# A nanobody against an archaeal PaaI family thioesterase

The target is a PaaI family thioesterase from Archaea, possibly one domain of a larger protein.

Target sequence: MDRDAILARMSDDAKPYIDAIVDMYEAPFARYIGIEIESLEKDRAVCSLELRPELMNSMGRGHGGAVYALIDHTFAIACNMSHPSTGQSNNVVFYRPASGKLTAVCVPINRSRSLEMYDVRVLNGEGKLVASSTCTAFVLRSE

Starting nanobody: EVQLVESGGGLVQAGGSLRLSCVASGITLDTFENAWYRQPPGNERDWVATIIIGTTVAADSVKGRFTVSRDNAKNTLYLQMNSLEPEDTATYYCWDEDNDIWGQGTLVTVSS

This is the structural model for those sequences.
């Protein structure tokens, strides 16, 4: 999707950060995996991934690595939107086999001076939880 | 007693709007995740929309037309349904993830 399509998915409070969002969206790995933006609010992101045959594991289900990529990218958008940070940890739990269109929802759950914690949930097309993660970002400058 | 009670269903013409409410008692909806599902006549229950700590996601079939929201002061989950189509005809259920409970449902019928 282009810049205007991304803007159309952003709430007003997220729009000031469009340049950072476009840069992250255009990351070569994200484009190779096929991660798309569904909606953005300040420091919150919803992304999706349509699972294709190249992203399957040996059992014909969505590869855990593809689900992880969706989680990590969605988290990266949220935690780097309004200020630079670096991912410190992602603690991922898988609940269900992944298939079809997956949607990841990333929201902040705690903030200290140097650390921010986010919750990421991955839903399938039936709204059922496929995976969850607690993600911690280290803020690269104090606020 | 923990319950979820949906209301606001009814008969509406295609293109119309309805707002559904789901009032919780015995629990606080100030929880992590709440959702709406629907069951069309003779079919399986389908996901409609989910709210997670103020951020929302909707199924593709209703995206842009339906909006889920939550009013914690009133302990109520809402579904605003706009641009209704006959295919939206279903019994609508609210769901609370924390307690894994469902409401009794409210029927929405959309006529052409």
């Amino acid at each position: 999707m282009d810049r205007d399509a991304i803007l159309a998915r952003m709430s007003d409070d997220a729009k000031p950060y469009i340049d950072a969002i476009v840069d992250m969206y255009e990351a070569p790995f994200a484009r190779y995996i096929g991660i798309e933006i569904e909606s953005l609010e300040k420091d919150r992101a919803v992304c999706s991934l349509e699972l294709r045959p190249e992203l399957m594991n040996s059992m014909g289900r969505g590869h855990g690595g593809a689900v992880y990529a969706l989680i990590d990218h969605t988290f990266a958008i949220a935690c780097n939107m309004s200020h630079p940070s670096t991912g410190q940890s992602n603690n991922v739990v898988f609940y269900r086999p992944a298939s079809g269109k997956l949607t990841a929802v990333c929201v902040p759950i705690n903030r200290s001076r140097s650390l921010e914690m986010y919750d990421v949930r991955v839903l399938n097309g039936e709204g059922k939880l496929v995976a969850s993660s607690t993600c911690t970002a280290f803020v690269l400058r104090s606020e | 007693e923990v319950q979820l009670v949906e209301s606001g269903g009814g008969l509406v013409q295609a293109g119309g709007s309805l707002r559904l409410s789901c009032v919780a008692s015995g629990i606080t909806l100030d929880t992590f995740e709440n959702a709406w599902y629907r069951q069309p006549p003779g079919n399986e229950r389908d996901w409609v929309a989910t709210i997670i700590i103020g951020t929302t996601v909707a199924a593709d079939s209703v995206k842009g037309r339906f909006t889920v929201s939550r009013d914690n002061a009133k302990n109520t989950l809402y579904l605003q349904m706009n641009s209704l189509e006959p295919e939206d005809t279903a019994t609508y259920y609210c769901w609370d993830e924390d307690n894994d409970i469902w409401g009794q449902g409210t029927l929405v019928t959309v006529s052409s």

The site spans several target strands, where Val46, Thr103, Val105, Val107 and Leu123 lie among charged residues such as Arg44, Lys101 and Arg121, and a loop from Asn124 to Leu129. Numbering is sequential along each chain, not by an antibody scheme.

All structures here are computed models, and all binding outcomes are predictions drawn from them. Each round mutates the working design, the best nanobody so far.

## CDR2, CDR1 and the target's strands

Problem: In the nanobody's CDR2, Thr55 hydrogen-bonds to target Arg44 and lies against Val105 and Val107. What does mutating threonine 55 to valine do?

Solution: It is predicted to improve binding and enters the working design. Val55 keeps only the Val105 contact, while nanobody Ile53 gains Val105, Asp119 and Arg121. Better nonpolar packing may outweigh the loss of hydrogen bonds to Arg44 and of nanobody Glu33's salt bridge to Arg121.

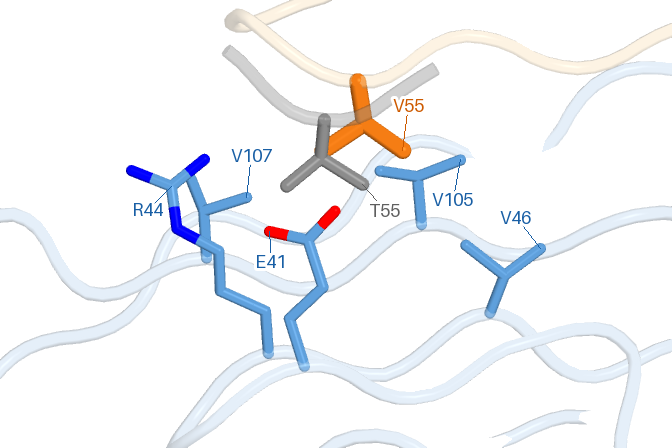
Threonine 55 to valine near Arg44, Val105 and Val107, with the old side chain gray, the new one orange and target residues blue. These views use one predicted model apiece and draw its polar contacts as dashes; the discussion ignores those that don't recur across predictions.

Problem: CDR1's Phe32 now only grazes target Arg121. How does phenylalanine 32 to aspartate fare?

Solution: This mutation is predicted to be advantageous and is kept. Aspartate also just brushes Arg121, and nanobody Tyr37 loses a hydrogen bond to the target's Gly127 backbone. The contacts do not explain the gain, though a negative charge may suit the nearby arginine.

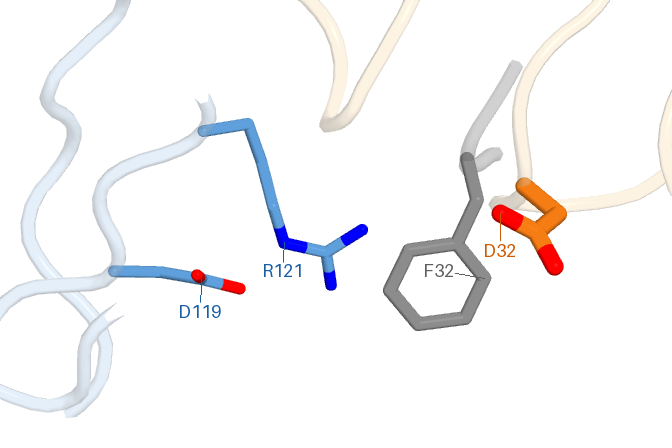
Phenylalanine 32 to aspartate near target Asp119 and Arg121.

Problem: Nanobody Asp32 brushes target Arg121, Ile53 covers Val105, Val107, Asp119 and Arg121, and CDR3's Trp95 grazes Lys128. What follows from combining aspartate 32 to glutamate, isoleucine 53 to leucine and tryptophan 95 to tyrosine?

Solution: The trio is predicted to be tolerated, without benefit, and is not kept. Glu32 has no stable contact, while Leu53 and Tyr95 retain their predecessors' partners, as might be expected of conservative replacements.

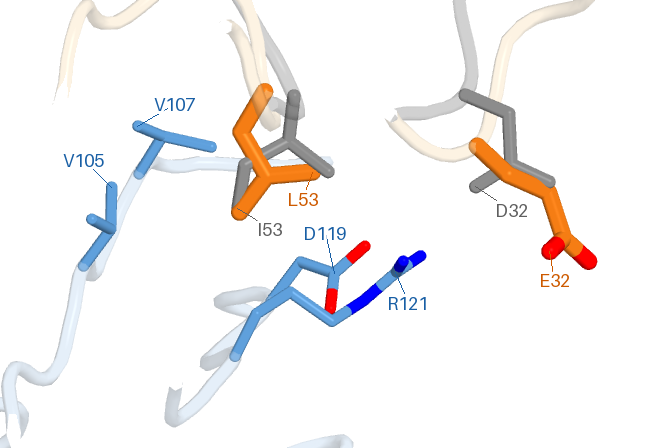
Isoleucine 53 to leucine and aspartate 32 to glutamate, with target Val105, Val107, Asp119 and Arg121.

Problem: CDR2's Thr50 rests against target Leu123. What happens with threonine 50 to tyrosine?

Solution: It is predicted to impair binding severely and is discarded. The nanobody can no longer be placed reliably, perhaps because the ring has no room beside Leu123.

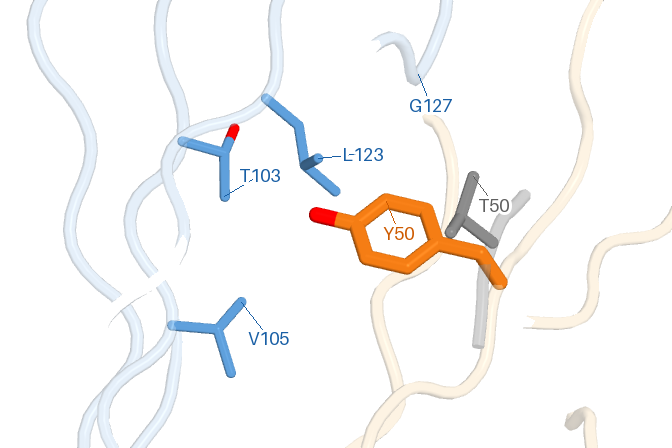
Threonine 50 to tyrosine near target Leu123 and Gly127.

Problem: Nanobody Glu33 skims target Leu123, Gly127 and Leu129, Ile52 leans on Arg121, and CDR3's Asp98 has no lasting partner. What do glutamate 33 to methionine, isoleucine 52 to leucine and aspartate 98 to glutamate do together?

Solution: Predicted binding hardly moves, so the working design stays. Met33 and Leu52 both pack against Leu123, Leu52 keeps Arg121, and Glu98 remains unengaged. Gains and losses may cancel within the group.

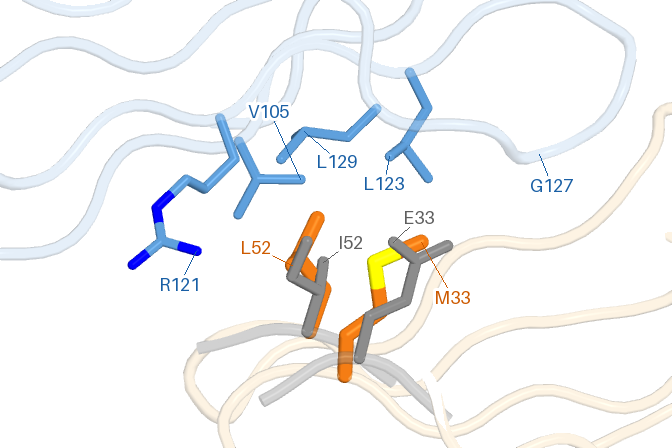
Isoleucine 52 to leucine and glutamate 33 to methionine, with target Arg121 and Leu123.

Problem: Nanobody Ile53 sits on target Val105, Val107, Asp119 and Arg121. What does isoleucine 53 to leucine do alone?

Solution: The swap is predicted to be neutral and is left out. Leucine meets the same residues, suggesting that this patch accepts either shape.

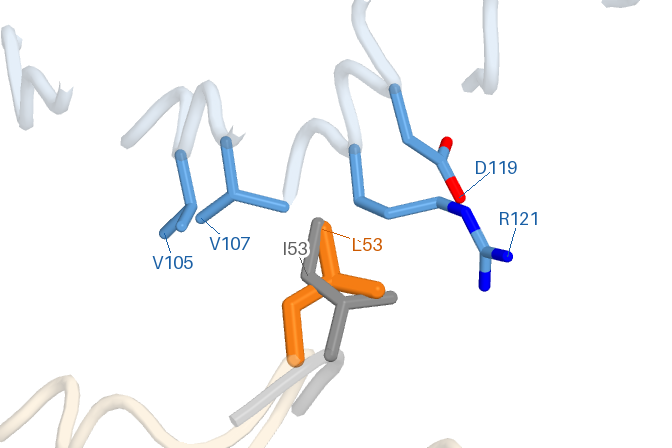
Isoleucine 53 to leucine, with target Val105, Val107, Asp119 and Arg121.

Problem: CDR2's Val57 contacts target Val46 and Thr103. What comes of valine 57 to leucine?

Solution: Leucine is predicted to be tolerated but brings no gain and is not adopted. It keeps Thr103 and trades Val46 for Val105 and Leu123, apparently exchanging one nonpolar contact surface for another.

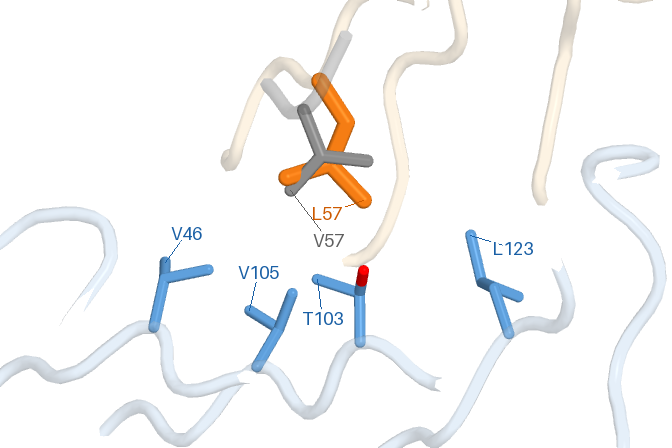
Valine 57 to leucine, with target Val46, Thr103, Val105 and Leu123.

Problem: CDR2's Gly54 lightly touches target Arg44. What is the effect of glycine 54 to tyrosine?

Solution: The mutation is predicted to be very damaging and is dropped. No trustworthy binding position emerges. The ring may crowd Arg44, or the turn may need glycine's backbone flexibility.

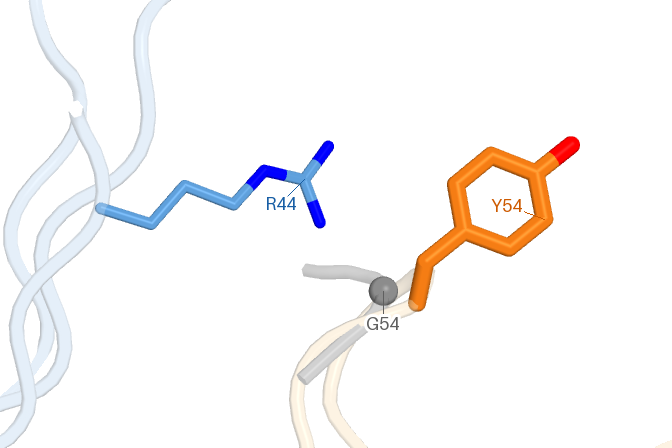
Glycine 54 to tyrosine near target Arg44, with the variant laid onto the earlier design's pose.

Problem: Nanobody Val57 still lies against target Val46 and Thr103. How does valine 57 to alanine compare?

Solution: Alanine is predicted to impair binding greatly, so valine stays. The modeled complex becomes uncertain. Since leucine is tolerated, a lone methyl group probably fills too little space.

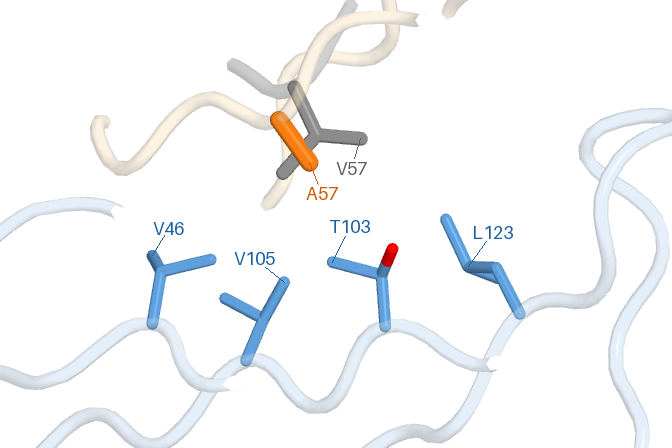
Valine 57 to alanine, with target Val46 and Thr103.

## Around target Leu123 and the adjoining loop

Problem: Nanobody Thr50 packs against target Leu123. What about threonine 50 to valine, which replaces a hydroxyl with a methyl?

Solution: This is predicted to be damaging and is rejected. Valine makes only glancing contact with Leu123. The two side chains are similar in size, so the hydroxyl may matter.

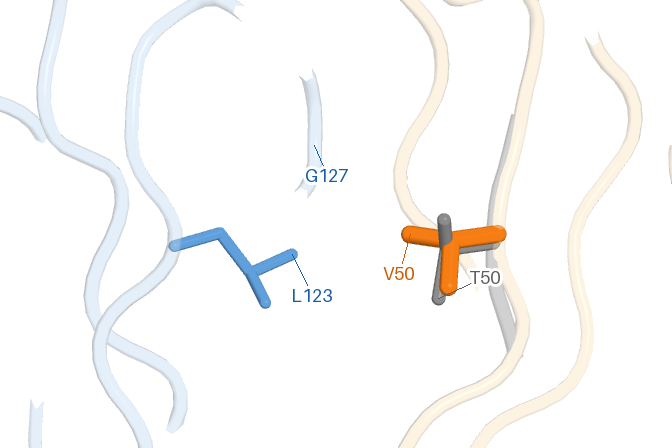
Threonine 50 to valine, with target Leu123 and Gly127.

Problem: CDR1's Thr31 has no consistent target contact. What does threonine 31 to serine change?

Solution: Binding is predicted to stay about the same, and the mutation is set aside. Serine is equally unengaged, which likely explains the indifference.

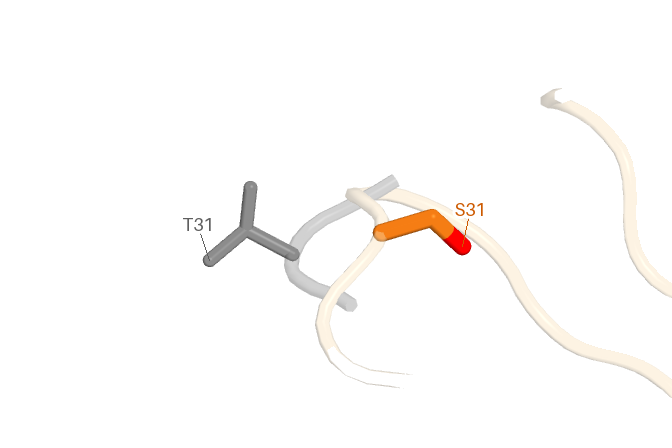
Threonine 31 to serine, with no target residue close enough to draw.

Problem: Nanobody Ile52 leans on target Arg121, and Trp95 grazes Lys128. How do isoleucine 52 to serine and tryptophan 95 to tyrosine fare together?

Solution: The pair is predicted to impair binding badly and is abandoned. No dependable arrangement of the complex is found. Tyr95 appeared in a tolerated combination, so lost nonpolar bulk at 52 is the likelier cause, though this round does not isolate it.

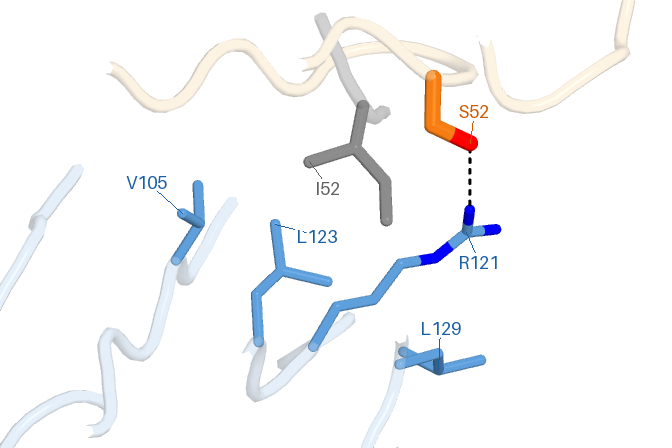
Isoleucine 52 to serine, with target Val105, Arg121 and Leu123.

Problem: With nanobody Ile52 still against target Arg121, what does isoleucine 52 to leucine do by itself?

Solution: Alone it is predicted to be damaging, so isoleucine remains. Leucine reaches Val105 and Leu123 as well as Arg121, but more contacts need not mean a better fit. Isoleucine's branching may suit the position, and the companion mutations may have offset this cost earlier.

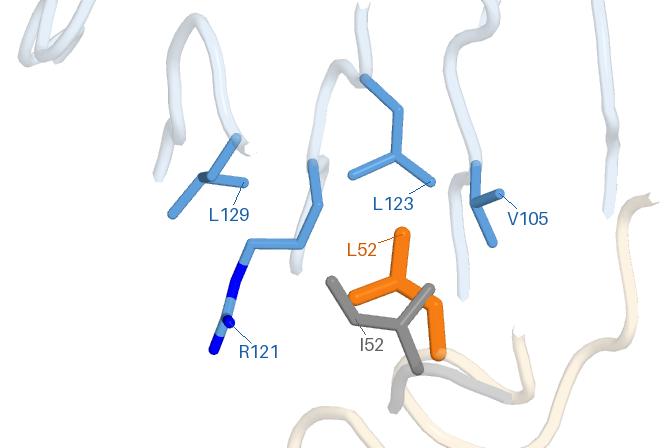
Isoleucine 52 to leucine, with target Val105, Arg121 and Leu123.

Problem: Nanobody Glu33 skims target Leu123, Gly127 and Leu129. What results from glutamate 33 to aspartate?

Solution: The shorter acid is predicted to be tolerated, with no advantage, and is not retained. It brushes only Leu129, while nanobody Thr50 gains a hydrogen bond to Gly127's backbone. Neither acid seems to contribute much directly.

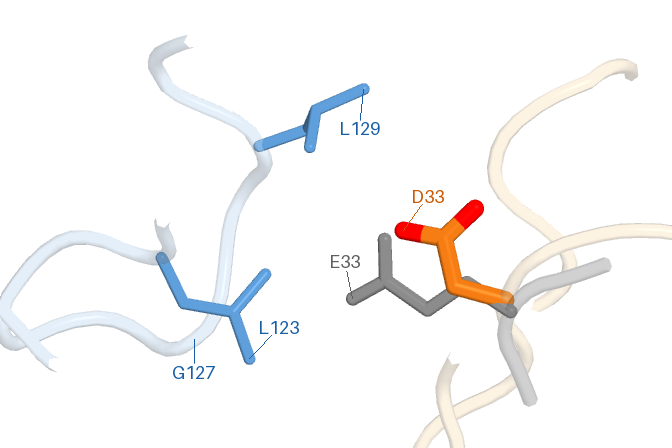
Glutamate 33 to aspartate, with target Leu123, Gly127 and Leu129.

## The CDR2 turn and CDR1

Problem: Nanobody Val55 rests on target Val105. What does valine 55 to phenylalanine bring?

Solution: It is predicted to impair binding sharply and is discarded. The ring touches Glu41 and Val46 along with Val105. Its bulk, or its nearness to charged Glu41, may disturb the fit.

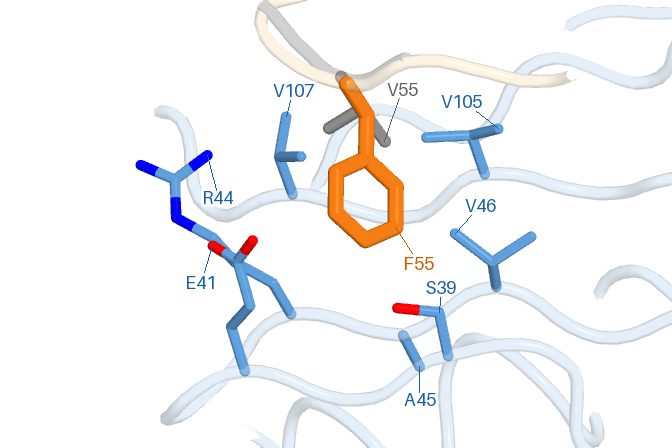
Valine 55 to phenylalanine, with target Glu41, Val46 and Val105.

Problem: Nanobody Glu33 lightly contacts target Leu123, Gly127 and Leu129, while CDR2's Thr56 has no stable partner. What do glutamate 33 to glutamine and threonine 56 to proline do?

Solution: Together they are predicted to improve binding, and both join the working design. Gln33 hydrogen-bonds to Gly127's backbone, and nanobody Ile52 gains Leu123. The amide can donate a hydrogen bond where a carboxylate cannot, and Pro56, though still unengaged, may stiffen CDR2. Their contributions cannot be separated.

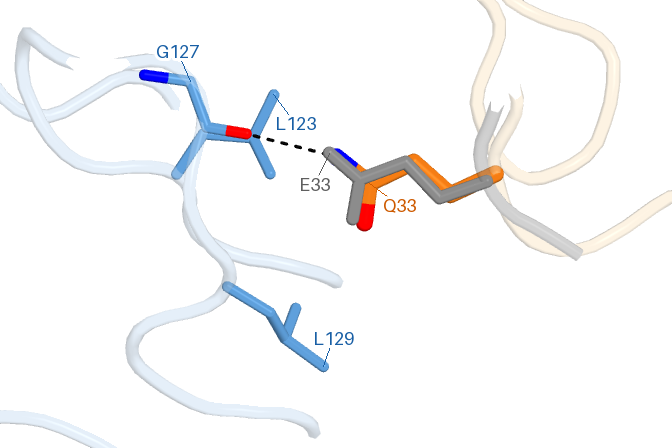
Glutamate 33 to glutamine, with target Leu123, Gly127 and Leu129.

Problem: CDR1's Thr31 and Asn34 make no lasting target contacts, and Thr50 touches target Leu123. What follows from threonine 31 to serine, asparagine 34 to leucine and threonine 50 to serine?

Solution: The combination is predicted to be advantageous and is kept. None of the new residues touches the target steadily, but nanobody Gln33 now packs on Leu123, perhaps using space freed at 50. Ser31 was neutral alone, which points toward the other mutations without singling out either.

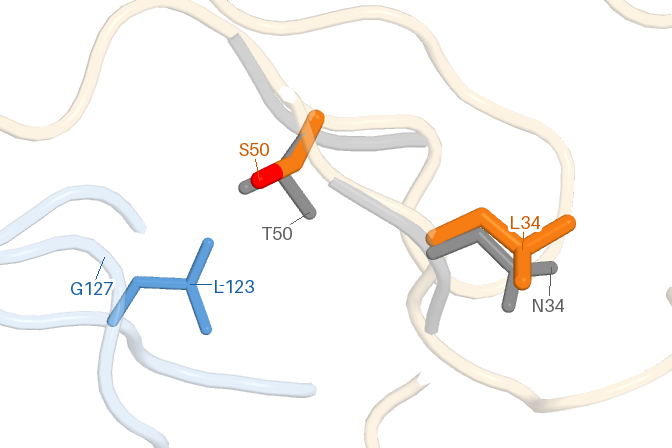
Threonine 50 to serine and asparagine 34 to leucine, with target Leu123 and Gly127.

## The whole interface

The best design carries Ser31, Asp32, Gln33, Leu34, Ser50, Val55 and Pro56. It is predicted to bind far better than the starting nanobody, with a confidently modeled interface.

Final nanobody: EVQLVESGGGLVQAGGSLRLSCVASGITLDSDQLAWYRQPPGNERDWVASIIIGVPVAADSVKGRFTVSRDNAKNTLYLQMNSLEPEDTATYYCWDEDNDIWGQGTLVTVSS

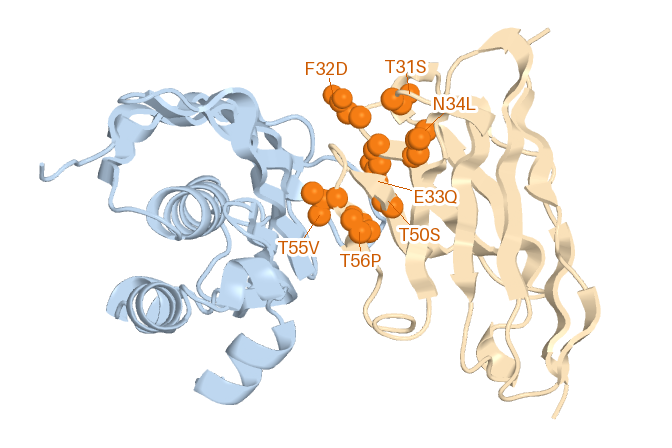
The final complex, with the target pale blue, the nanobody pale orange and side chains that differ from the start as orange spheres.

The predictions favor medium-sized aliphatic side chains in CDR2: isoleucine at 52 against target Val105, Arg121 and Leu123, isoleucine or leucine at 53 over Val105 and Val107, valine at 55 on Val105, and valine or leucine at 57 near Thr103. Position 50 appears to prefer a small hydroxyl-bearing residue.

Around this core, nanobody Asp32 forms a salt bridge with target Arg121 in the final model, and Gln33 bonds to Gly127's backbone. In the unmutated framework, Tyr37 and Trp47 meet the target loop, while Asp60 and Lys63 pair with target Lys101 and Glu38, respectively.

The predictions argue against aromatic rings at 50, 54 and 55, valine at 50, alanine at 57, leucine alone at 52, and probably serine at 52.